Mutations at the interface of a nanobody designed against a Pseudomonas BetI-type repressor

An arginine on a helix, among phenylalanines and leucines, is the most distinctive residue of this site: it offers a charged tip for pairing and a long stem for packing. It belongs to the target, a BetI-type transcriptional repressor C-terminal domain-containing protein from Pseudomonas.

Target sequence: MERERNLESEDMGATSPYSRVGKRLKRIEEINEVAAMIFVRDGYAQFSARKVAKELGISLNNLQHYCGSTEKLCFEMIKAKLEFFVHRVDLLVARSSAETPMERLAVAIRENSAATFDAETARFFFQMGALASHDPAIKALMASQYDRFLEGFRQLISEVNPALPTAQVAIYAALIATQIDGNFFYQDQVSATTGMREQLIETAIAFWSMTLLPAPAGQSGGA

Starting nanobody (VHH): EVQLLESGGGLVQAGDSLRLSCAASGRVWLLNAVGWFRQAPGKEREFVAAIRLYFHGKYYADSVKGRFTISRDNAKNTVYLQMNSLKPEDTAIYYCAADFFIMSVKMITDGALIYWGQGTQVTVSS

In silico complex, binder last:
């Protein structure tokens, strides 16, 4: 959260990719992208700033001016990827043709679920989770970003049914998030049957539509 | 916000070449992949070519391998699709697409990208 706000603040008025600020931001994103590729490919145990520098075609010393240590490089790469993941889903919802709150929630469920069936995305989250189990800085980072993820669902659920108590909204958001994250563990099983991924997602959306929308007593003539 | 603008389409004869351009503007340093797609009348949109912006990764649909080349100009923040030996079957609207959270080639080839241009028409007469 704080890093994301700082990046946006430092991007004040500098939209050209050729400005000094634009070149530095592009360099940082390049470093993070290569770091993420190596993190996914090799896992954290084999991750190093030296590998990242080699892939970038720059000296280790040059890379260390941007990132300092292997640990900081890994931390900043994870932070950026989590921030982009959440931001991407928000943009997909905003840019969709969804006209109702339930349609916006459906887009969020669909897009987050689709990401869980990408094998390299899954490897990223598994490597991060393993690291978080014993690295307090990564655990805190993950907790912060997952709180933002849940808040996004709480807001969408409240828009679908404003009468729901805050405590119930929180429970439903957590249930949606756990359904989506559970997909990481069952990728092969769900993907082995043609159409099952799509049926899983659409069944979840149908369940939430039935659960969240009020009974149709207010739709005159619609029956 | 990122905006994509395709250009370079037109009417050509079979065997001719064209170069399409995809100019990106806005927060372009966020992008990590650009792809080209096409849609012929009455058909589904299909993958043509892609480049991952921070890797030496270029990918092509089988139908265009050896004829089409994707490239980029880092200084201009523009991605090109060089189309050689054009065939009537290449007639379509060509779309540029881009994203900042591409983790795999499959995300690209499935067309799961967030930013899309309006398209440019390529027509190849026999």

None of these binders was made or assayed, so all structures and binding effects are predictions. Numbering is sequential along each chain and follows no antibody scheme.

In the starting model, that arginine, target R88, meets D99, F100, F101 and the backbone of A112, all in the binder's CDR3 loop. CDR1 and CDR2 reach a second helical stretch, from target L25 to M37. Each variant is built on and compared with the reference, the best design so far, which is initially the starting nanobody.

Y54H+F55L+S104R is expected to hurt binding greatly. In the reference, binder Y54 lies against target K26, E30 and E33, binder F55 covers target E33 and M37, and binder S104 hydrogen-bonds to target D118. The variant has no reliable modelled placement, so its contacts are unknown. Smaller CDR2 side chains or the bulky arginine could be responsible.

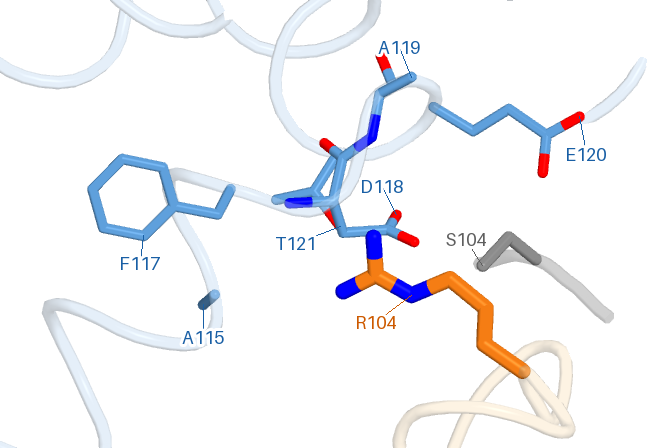
S104R laid onto the reference pose near target D118 and E120, with the old side chain gray, the new one orange and target residues blue. In every panel, a dashed line is a polar contact in that particular model; only those that persist from model to model count as bonds in the text.

F100L is far inferior by the score. The binder's phenylalanine rests on target F84, H87, R88 and L91, and with leucine the complex becomes uncertain. Hydrophobic character alone seems insufficient, perhaps because a flat ring covers this helix face better than a branched chain.

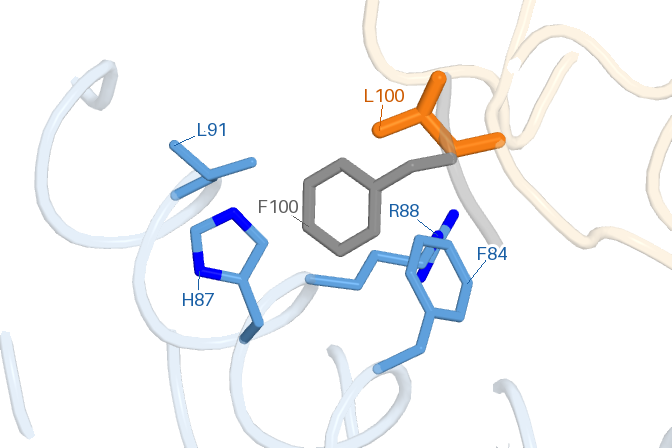
F100L beside target F84, H87, R88 and L91.

D99S+F100W+Y115F is expected to hurt severely. Serine cannot keep the salt bridge from binder D99 to target R88, tryptophan enlarges the ring at position 100, and binder Y115, which leans on target R95, loses its hydroxyl. No dependable pose emerges, and the three effects cannot be separated.

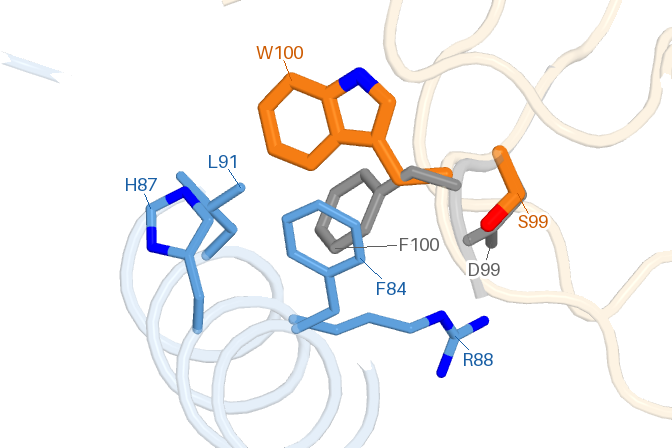
F100W and D99S laid onto the reference pose near target F84, H87, R88 and L91.

By the score, S104G is much inferior. Glycine removes the side chain of a binder residue that hydrogen-bonds to target D118 and touches E120, and it may also loosen CDR3. Either effect could explain why the nanobody is no longer placed with confidence.

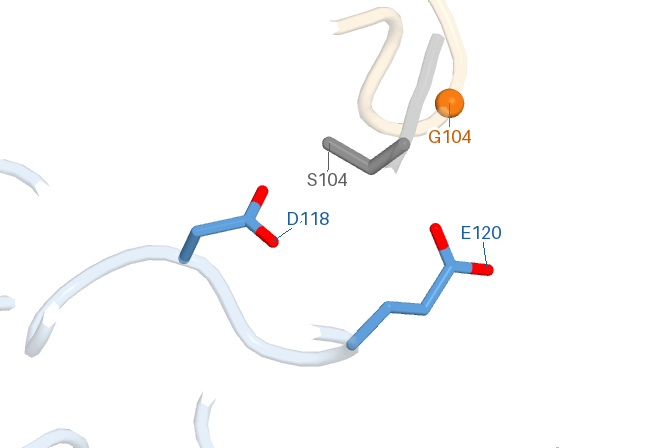
S104G laid onto the reference pose beside target D118 and E120.

L30K+F100K+M103D is expected to hurt a great deal. Three nonpolar binder residues become charged: L30 and F100, which share target F84, and M103, which nestles among target K81, E120, T121 and F124. The new arrangement is unresolved, but burying charges is generally costly, and a lysine at 100 could repel target R88.

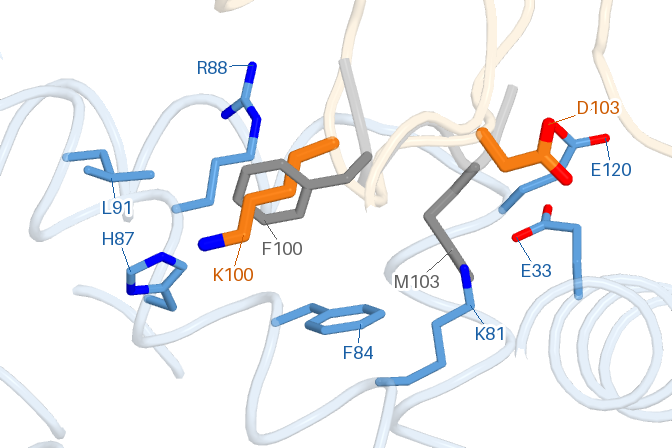
M103D and F100K laid onto the reference pose near target K81, F84, R88 and E120.

Y54H+D99N+Y115R comes out far inferior by the score. The binder's ring against target K26, E30 and E33 shrinks, the charge pairing with target R88 disappears, and a positive side chain replaces the tyrosine beside target R95. Each is a plausible liability, though the model is too uncertain to distinguish them.

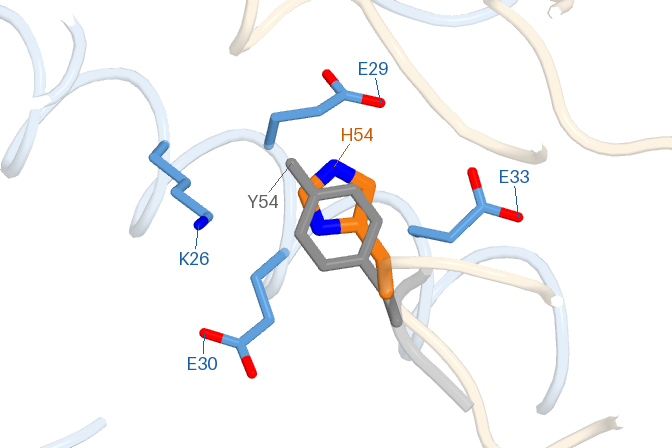
Y54H laid onto the reference pose near target K26, E29, E30 and E33.

F100V+S104N+Y115F is expected to hurt markedly, and it yields no trustworthy pose. Valine probably cannot span target F84 to L91 as the phenylalanine does, which would agree with F100L. The changes beside target D118 and R95 may also contribute.

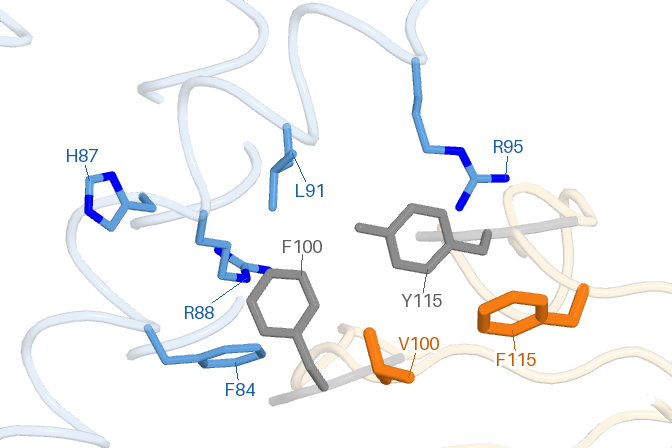
F100V and Y115F with target F84, H87, R88, L91 and R95.

F100Y is inferior by the score, and by a wide margin. Tyrosine keeps the ring that lies on target F84, H87, R88 and L91 and adds only a hydroxyl, yet the binding mode becomes doubtful. The hydroxyl may lack room or a polar partner; the contacts do not settle this.

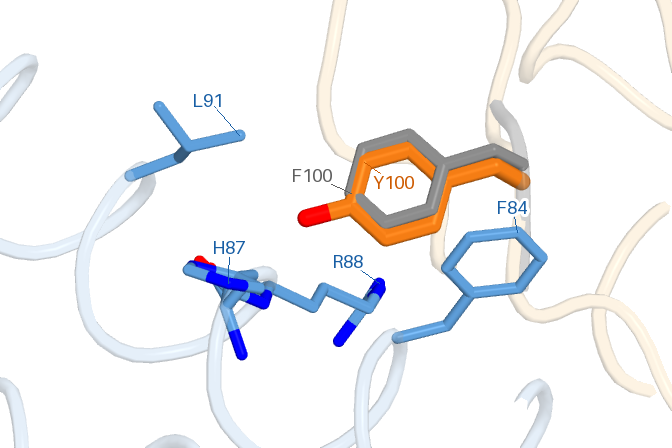
F100Y beside target F84, H87, R88 and L91.

R52N+Y54F+Y115K is expected to hurt heavily. Binder R52 has no consistent target contact in the reference, Y54 loses its hydroxyl among charged target residues, and K115 would bring a like charge toward target R95. With no credible placement for the variant, the cause remains open.

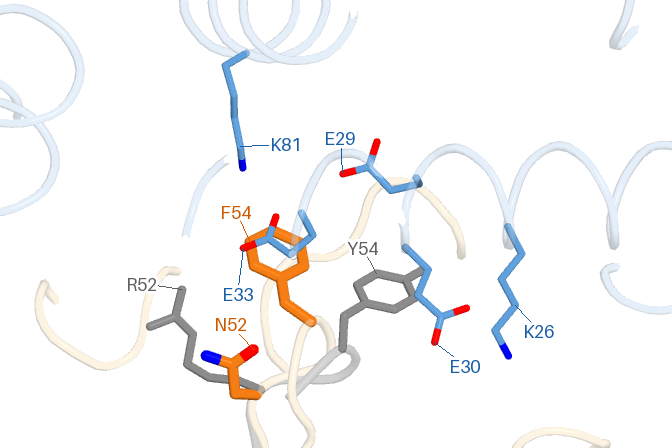
Y54F and R52N laid onto the reference pose near target K26, E29, E30 and E33.

The score rates L30F+F100Y+F101N far inferior. Binder F101 sits against target K81, F84, F85 and R88, a largely nonpolar contact that asparagine would probably suit poorly. However, the new contacts cannot be read reliably, and F100Y causes a large drop even alone.

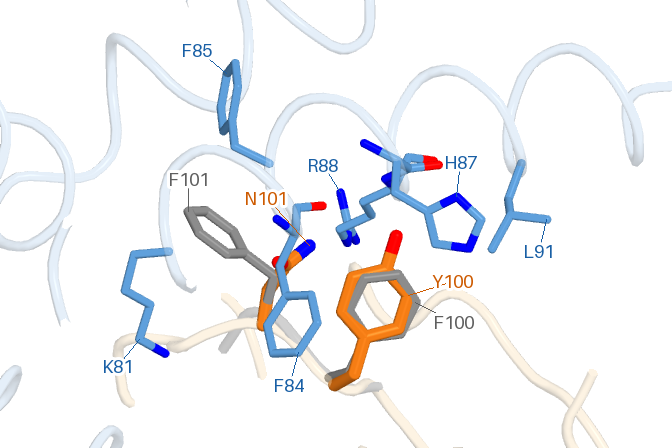
F100Y and F101N laid onto the reference pose near target F84, F85, R88 and L91.

S104H is expected to hurt substantially. Histidine can form hydrogen bonds, but the model finds no secure arrangement to replace the serine's contacts with target D118 and E120. Together with S104G, this suggests that the position needs a side chain both small and polar.

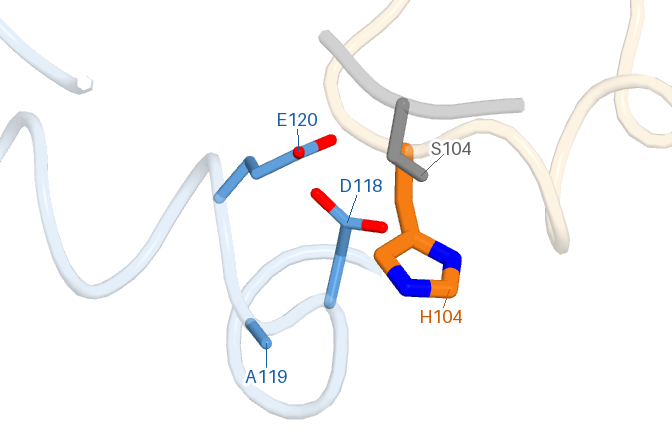
S104H laid onto the reference pose beside target D118, A119 and E120.

N32R+F55H+A112W is expected to help, and it becomes the reference. Where binder N32 hydrogen-bonds to target E33, R32 forms salt bridges with both E29 and E33, although it also approaches the target's positive K81. Binder H55 keeps the contact with target M37 and gives up the one with E33. Binder W112 retains the backbone hydrogen bond to target R88 and adds packing against A114. The extra charge pairing and buried surface plausibly outweigh the costs, but no single mutation can be credited.

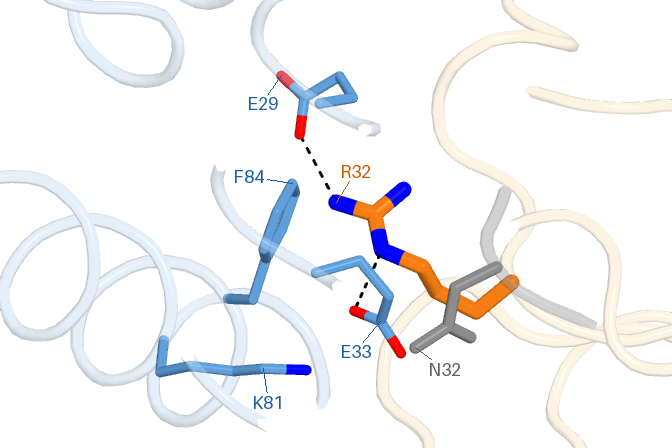
N32R with target E29, E33, K81 and F84.

F100M+I102T+S104R is far inferior to the new reference by the score, with no well-defined pose. Binder I102 only grazes target E33 and K81. Losing the ring on target F84 and the serine at target D118 seems the likelier cause, since both binder positions are sensitive to single mutations.

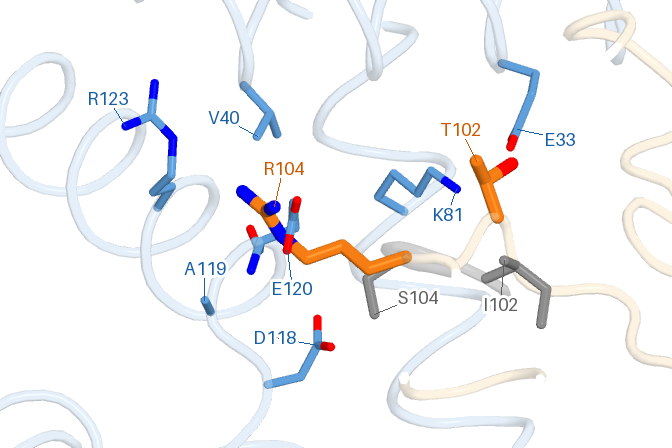
S104R and I102T laid onto the reference pose near target E33, K81, D118 and E120.

F101D is expected to hurt sharply. In this reference, binder F101 contacts target F84, F85 and R88. Aspartate might in principle pair with the arginine, but no convincing complex results, possibly because a carboxylate is poorly accommodated against two phenylalanines.

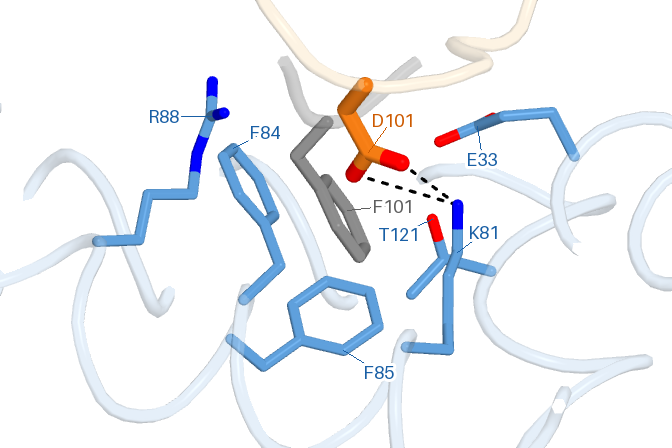
F101D among target K81, F84, F85 and R88.

F101L is superior by the score and is carried forward. Leucine keeps the contacts with target F84, F85 and R88, while binder M103 gains one with F85. The smaller hydrophobic side chain may let the methionine settle closer. Set beside F101D, this suggests that position 101 needs nonpolar character but can do without a ring.

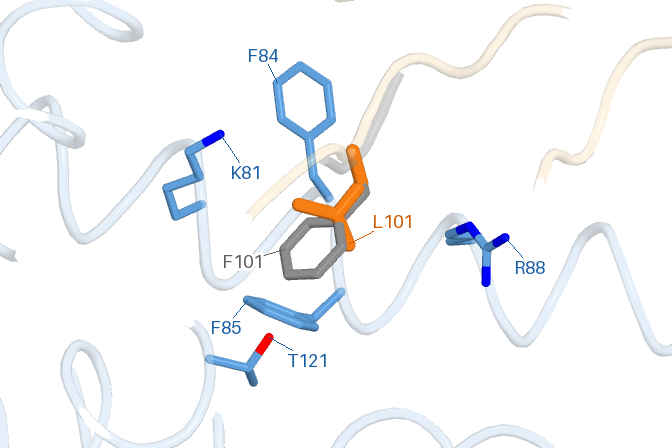
F101L among target K81, F84, F85 and R88.

The best design overall carries N32R+F55H+F101L+A112W. It is far superior to the start by the score, and its interface is predicted with confidence.

Final sequence: EVQLLESGGGLVQAGDSLRLSCAASGRVWLLRAVGWFRQAPGKEREFVAAIRLYHHGKYYADSVKGRFTISRDNAKNTVYLQMNSLKPEDTAIYYCAADFLIMSVKMITDGWLIYWGQGTQVTVSS

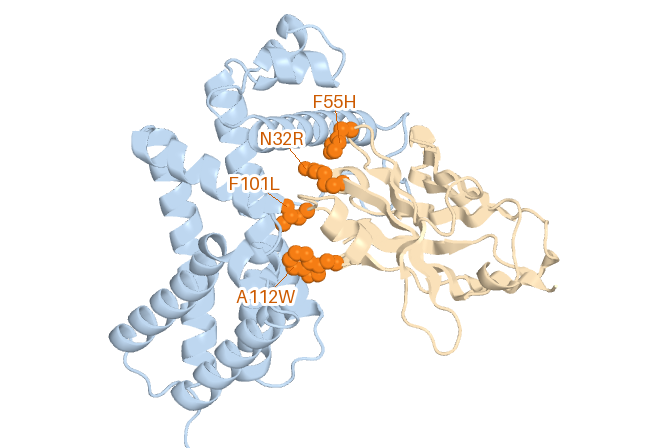
The whole final complex, with the target pale blue, the binder pale orange and side chains that differ from the start as orange spheres.

The predictions favor a binder that surrounds target R88 and covers its hydrophobic neighbors. At binder position 100 they prefer phenylalanine, with even leucine and tyrosine faring much worse. At 101 they prefer leucine to phenylalanine, and at 104 a serine that hydrogen-bonds to target D118. Binder D99 supplies the salt bridge to R88, while L30, M103 and I114 add nonpolar packing, although no variant isolates their contributions.

Toward the target's acidic E29 and E33, the favored design presents positive charge: binder R32 pairs with both, and R52 also pairs with E33 in the final model, with Y54 packed alongside. Binder H55 rests on target M37, and binder W112 covers target A114 and A115 while hydrogen-bonding to E111. The support for R32, H55 and W112 applies to them as a set. The predictions argue against replacing binder F100, putting glycine or a bulky residue at 104, or introducing charge into the hydrophobic contact with target F84 and F85.